# Side-chain swaps in a minibinder against Cu-Zn superoxide dismutase

The target is superoxide dismutase [Cu-Zn] from Cylindrobasidium torrendii FP15055 ss-10.

Target sequence: MMMMSKSSIVFAVGLVASAVSASSMKSRTDTEPRTAIVVLDHISPSSNVSGTVWFSQACADSPVQISGHIEGLAPNSPHGAHVHQLGNLTAGCASSGGHFNPFNQTHGAPSDEVRHVGDMGNLVADEGGVIEFELEDVWMSLYESDTSILGRTLVLHGGQDDLGKGGNQTSLENGNSGDRIACGIVGFA

Starting binder: MKMSEEKLKNPFVRHMYYRFLRAKLGVTDPENYEITEEEYERFKEYYKKYASDKMFENFLNIK

This is the structural model for those sequences.
Amino acid sequence: MMMMSKSSIVFAVGLVASAVSASSMKSRTDTEPRTAIVVLDHISPSSNVSGTVWFSQACADSPVQISGHIEGLAPNSPHGAHVHQLGNLTAGCASSGGHFNPFNQTHGAPSDEVRHVGDMGNLVADEGGVIEFELEDVWMSLYESDTSILGRTLVLHGGQDDLGKGGNQTSLENGNSGDRIACGIVGFA
Amino acid sequence: MKMSEEKLKNPFVRHMYYRFLRAKLGVTDPENYEITEEEYERFKEYYKKYASDKMFENFLNIK
């Protein structure tokens, strides 16, 4: 029972109620850090990919930090990665739908003004066929919002994402990234 | 001053502006906030950190 010393009086007064409440518009849950994890547990039959991707966000208004470790890829190969709209994996990665795109924009690079919220660009495997990466994203959210990625699917593709610059309609839809070789649901860690 | 409504039609500009107001200025009602000139300069630096040079030039050129 610590104390409450000095306060007391002042406290008794507005402070207690202060709780203050009103002056702080954020709920406590919106200011607590959140983490999410993806285990790439749905793998194409032609692939030996495995890995884990983590998302962390310090509070609702912070960028999301994304990091991961993925193995089983061709040496020195680039792979498109995207959060897809649905967490439906009843038909493997195919049932996850298209890129998460709440603002109806065309596909682009993460650094582009016009892009899907789900666009993550290319992840590049090293000489050992391993992707280790860290990214920062200013669109995604682990809190309730139009950009929440929770319950959706992260998909790793077999091919390189052309970042919307391939010159055909498919480039503007998915970057011509090829087959969906591994995926998993974005869930709270 | 109020942030240009034309600039705010761009989803990325609006997203970054509201995040700036909340996270850097502690604003609780971003839609009605009147930003000062000093705060606007700070926003431009914040926006430039995450936008490409082309996006930043486009932002500056919208009235």

All structures and outcomes here are computed, not measured.

## Tyrosine 50 to methionine

Swapping the binder's tyrosine 50 to methionine comes out ahead in the prediction, making this design the parent for further swaps. Both side chains rest against the target's Pro63 and Val138 from helix 3, but flexible methionine may fit this nonpolar patch better. Binder His15 also gains a hydrogen bond to the backbone of target Trp139.

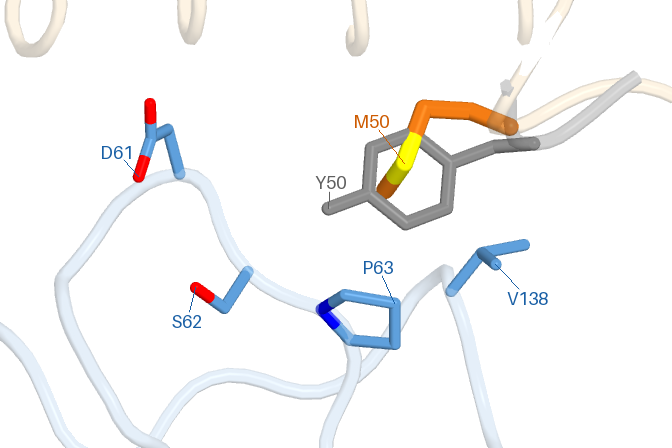
Tyrosine 50 (gray, overlaid on the new pose) to methionine (orange), with target Asp61, Ser62, Pro63 and Val138 (blue). Dashes in these pictures mark polar contacts in a single prediction; only those that persist from model to model count as bonds in the text.

## Alanine 23 to aspartate

With alanine 23 to aspartate, the design falls behind in the prediction. In helix 2, Ala23 lies against the target's Ala60 and Asp61. The variant has no reliable placement, plausibly because its new carboxylate repels Asp61.

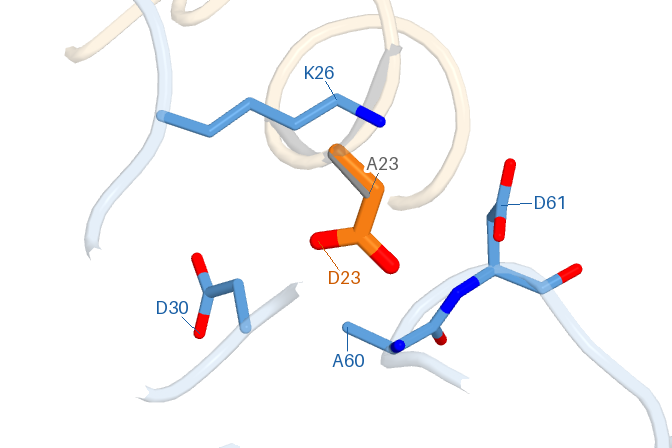
Alanine 23 to aspartate on the parent's pose, with target Lys26, Asp30, Ala60 and Asp61.

## Arginine 19 to asparagine

Arginine 19 to asparagine finishes about level and is not kept. From helix 2, arginine hydrogen-bonds to the target backbone at Ser62 and Met140. The shorter asparagine bonds to the backbone of Ala60 instead and still touches Asp61, which may compensate.

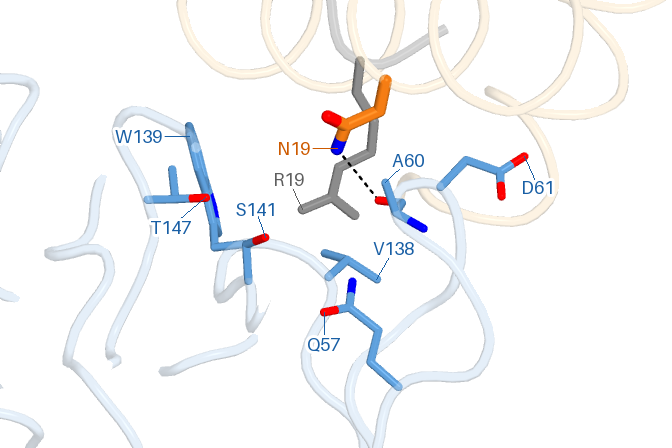
Arginine 19 to asparagine, with target residues including Ala60, Asp61 and Val138.

## Asparagine 10 to serine, arginine 19 to glutamate

Together, asparagine 10 to serine and arginine 19 to glutamate come out far behind. The parent's loop residue Asn10 hydrogen-bonds to target Glu113, while Arg19 sits against Asp61. Serine may be too short and glutamate may be repelled, but the variant's pose is uncertain and neither swap is tested alone.

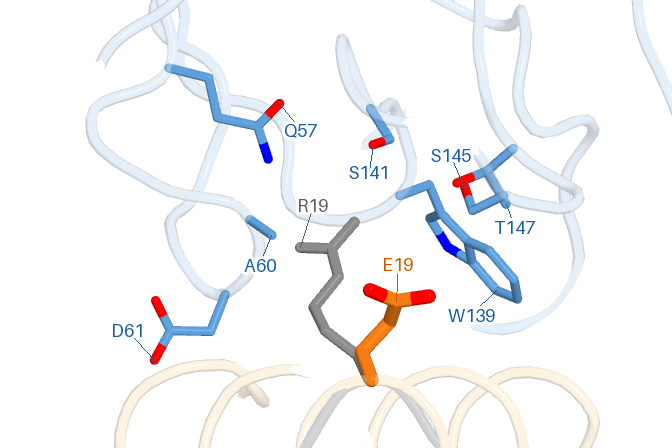
Arginine 19 to glutamate on the parent's pose, with target residues including Ala60, Asp61 and Trp139.

## Tyrosine 46 to glutamate

The prediction puts tyrosine 46 to glutamate far behind. Tyr46, in helix 3, leans on target Asp61 and hydrogen-bonds to its backbone. Glutamate removes the ring and hydroxyl and brings like charges together, which may explain why no dependable pose emerges.

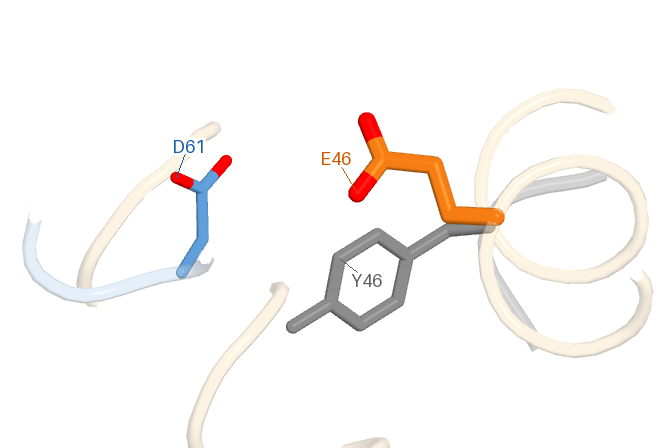
Tyrosine 46 to glutamate on the parent's pose, with target Asp61.

## Phenylalanine 12 to methionine, tyrosine 46 to isoleucine

Pairing phenylalanine 12 to methionine with tyrosine 46 to isoleucine leaves the design far behind. Phe12, in helix 2, normally nestles against the target's Val138 and Trp139, and isoleucine cannot supply Tyr46's hydrogen bond. The variant cannot be placed with confidence, and either lost ring could be responsible.

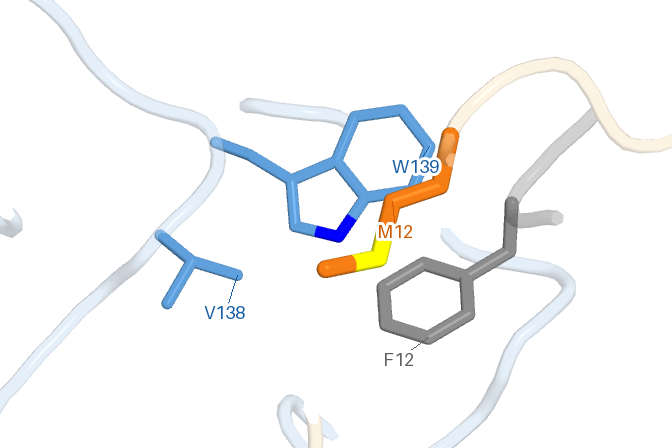
Phenylalanine 12 to methionine, with target Val138 and Trp139.

## Glutamate 6 to lysine

Glutamate 6 to lysine comes out far ahead in the prediction and becomes the parent. Neither residue makes lasting contact with the target from helix 1. Elsewhere, target Glu144 gains a hydrogen bond from binder His15 and a salt bridge from Arg19, while their backbone bonds to Trp139 (from His15) and to Ser62 and Met140 (from Arg19) disappear. The effect appears indirect, perhaps because a more positive binder suits this acidic surface.

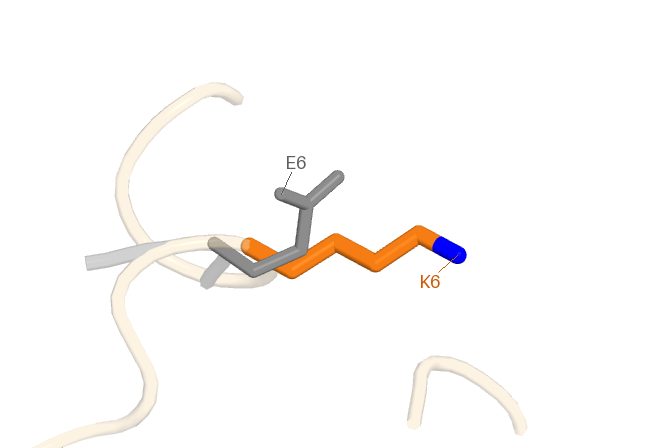
Glutamate 6 to lysine, with no target residue close enough to draw.

## Proline 11 to glutamine, methionine 50 to leucine

Proline 11 to glutamine with methionine 50 to leucine runs about even, so the parent stays. In helix 2, glutamine meets the target's Phe103, Gln105 and Trp139, which proline only grazes. Leucine covers Pro63 and Val138 as methionine does. Binder Arg22 gains a salt bridge to target Asp146, but His15 loses Phe103, Glu144 and Thr147, so gains and losses may cancel.

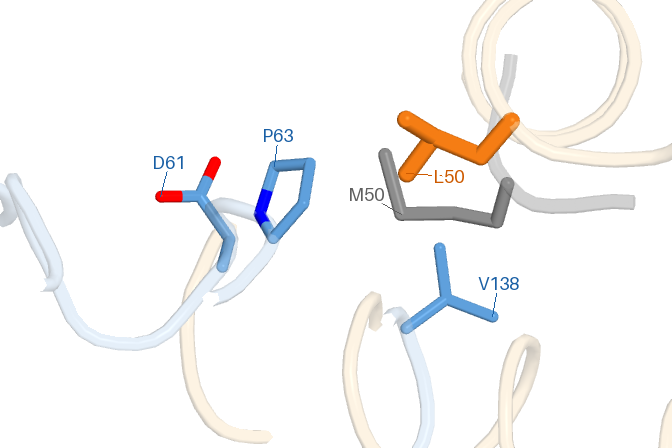
Methionine 50 to leucine, with target Asp61, Pro63 and Val138.

## Phenylalanine 12 to tryptophan, arginine 19 to phenylalanine

The design combining phenylalanine 12 to tryptophan and arginine 19 to phenylalanine lands far behind, with no trustworthy pose. Tryptophan may crowd the target's Val138 and Trp139. Phenylalanine cannot reproduce Arg19's bonds to their backbone or its salt bridge to Glu144. The two effects cannot be separated.

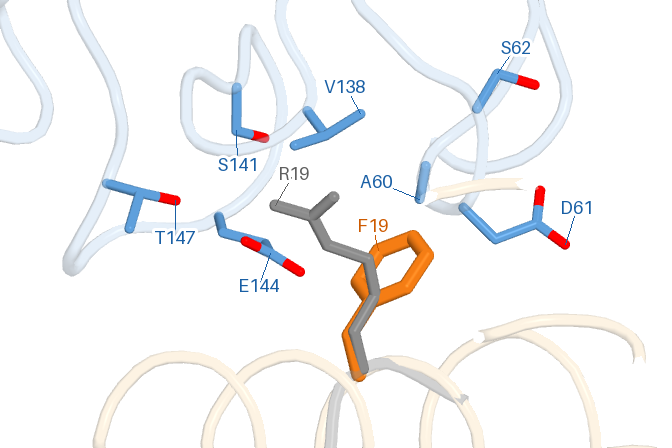
Arginine 19 to phenylalanine on the parent's pose, with target residues including Asp61, Val138 and Glu144.

## Histidine 15 to arginine

Histidine 15 to arginine comes out far behind. From helix 2, histidine fits against the target's Phe103, Trp139 and Thr147 and hydrogen-bonds to Glu144. The variant finds no convincing pose, suggesting that positive charge cannot replace a compact polar ring here.

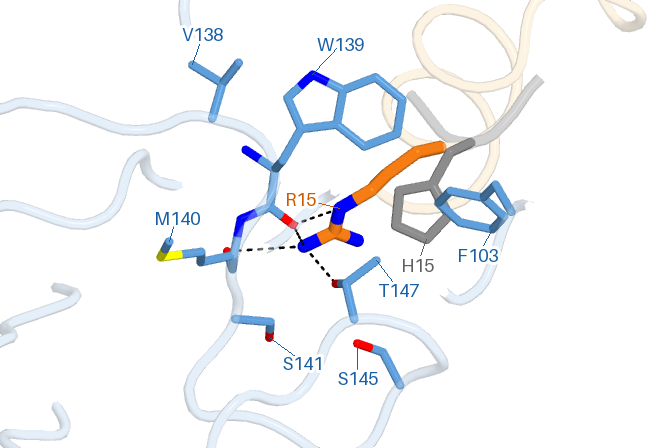
Histidine 15 to arginine, with target residues including Phe103, Trp139 and Thr147.

## Alanine 23 to proline, lysine 24 to valine

Alanine 23 to proline plus lysine 24 to valine trails far behind in the prediction. In the parent, Ala23 touches target Ala60 and Asp61 and makes a backbone hydrogen bond to target Lys26, while binder Lys24 forms a salt bridge with Asp61. Proline may distort helix 2 and valine removes the charge; either could explain the unresolved pose.

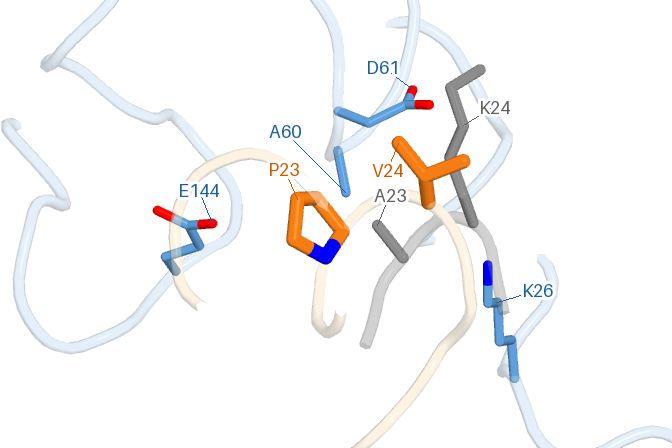
Alanine 23 to proline and lysine 24 to valine on the parent's pose, with target Lys26, Ala60, Asp61 and Glu144.

## Histidine 15 to phenylalanine, threonine 28 to glutamate

With histidine 15 to phenylalanine and threonine 28 to glutamate, the design ends far behind. Phenylalanine keeps the target's Phe103 and Thr147 but loses Trp139 and the bond to Glu144, and Arg19's salt bridge goes too. Loop position 28 has no persistent target contact either way. Position 15 is the likelier cause, though the added negative charge may contribute.

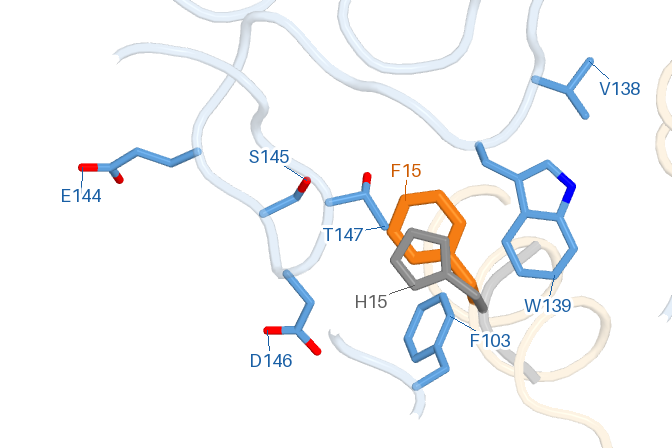
Histidine 15 to phenylalanine, with target residues including Phe103, Trp139, Glu144 and Thr147.

## Asparagine 10 to isoleucine, phenylalanine 56 to tyrosine

Asparagine 10 to isoleucine with phenylalanine 56 to tyrosine comes out ahead, and both swaps pass into the parent. Isoleucine trades the hydrogen bond to target Glu113 for packing against it. Position 56, in helix 4, has no steady target contact before or after. Binder Pro11 settles against Gln105, while Ala23 leaves Ala60. Neither swap can be credited alone.

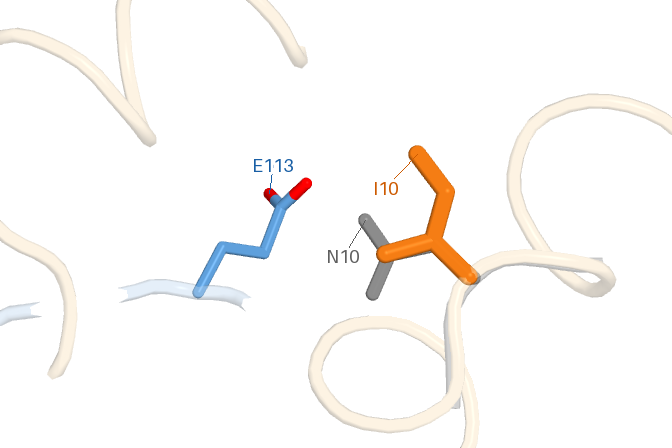
Asparagine 10 to isoleucine, with target Glu113.

## Methionine 16 to isoleucine

Methionine 16 to isoleucine ranks about level and is not carried forward. Both residues only brush target Val138 from helix 2. The pose shifts, and binder Arg22 gains a salt bridge to Asp146 as His15 loses Phe103 and its bond to Glu144, apparently an even trade.

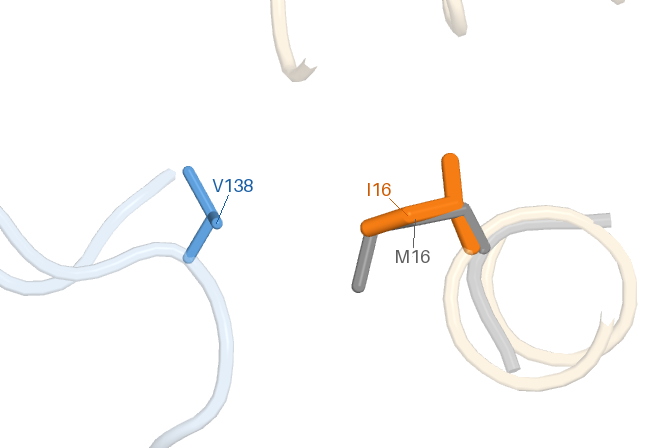
Methionine 16 to isoleucine, with target Val138.

## Methionine 16 to phenylalanine

Methionine 16 to phenylalanine comes out behind in the prediction. The ring makes fuller contact, reaching the target's Val138 and Trp139, but the pose shifts. Binder Arg19 gains a salt bridge to Asp61 yet loses its bond to the Val138 backbone, and His15 leaves Thr147. The added bulk may displace better interactions than it creates.

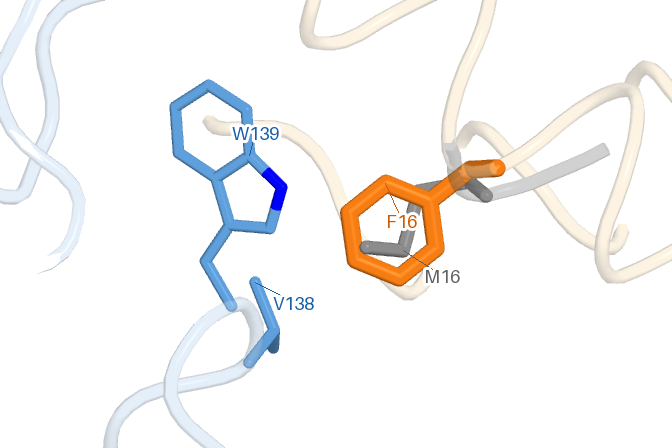
Methionine 16 to phenylalanine, with target Val138 and Trp139.

## What the target wants

The best design carries Lys6, Ile10, Met50 and Tyr56. It comes out far ahead of the start in the prediction, with a confidently modelled interface.

Final binder: MKMSEKKLKIPFVRHMYYRFLRAKLGVTDPENYEITEEEYERFKEYYKKMASDKMYENFLNIK

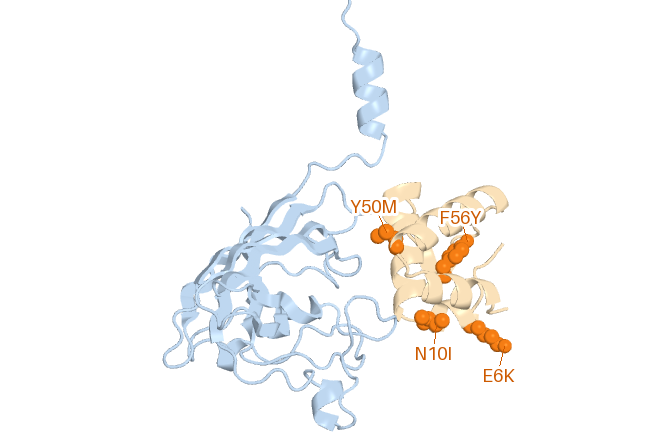
The final complex, with the target pale blue, the binder pale orange and the changed side chains as orange spheres.

The predictions favor nonpolar cover for the target's Pro63, Val138 and Trp139, supplied by binder Phe12 and Met50, with leucine a plausible alternative at 50. Histidine is preferred at 15, between Phe103, Trp139 and Thr147. Position 19 seems to need a hydrogen-bond donor: arginine reaches both the target backbone and Glu144, although asparagine ties with it in an earlier parent.

Around target Asp61, the favored designs keep a small Ala23, a positive Lys24 and the hydrogen-bonding ring of Tyr46. Binder Ile10 and Met55 lie against Glu113, and lysine is favored over glutamate at 6 without steady contact. The predictions argue against acidic side chains near Asp61, arginine at 15 and a bulky ring at 16, even though that ring adds contact.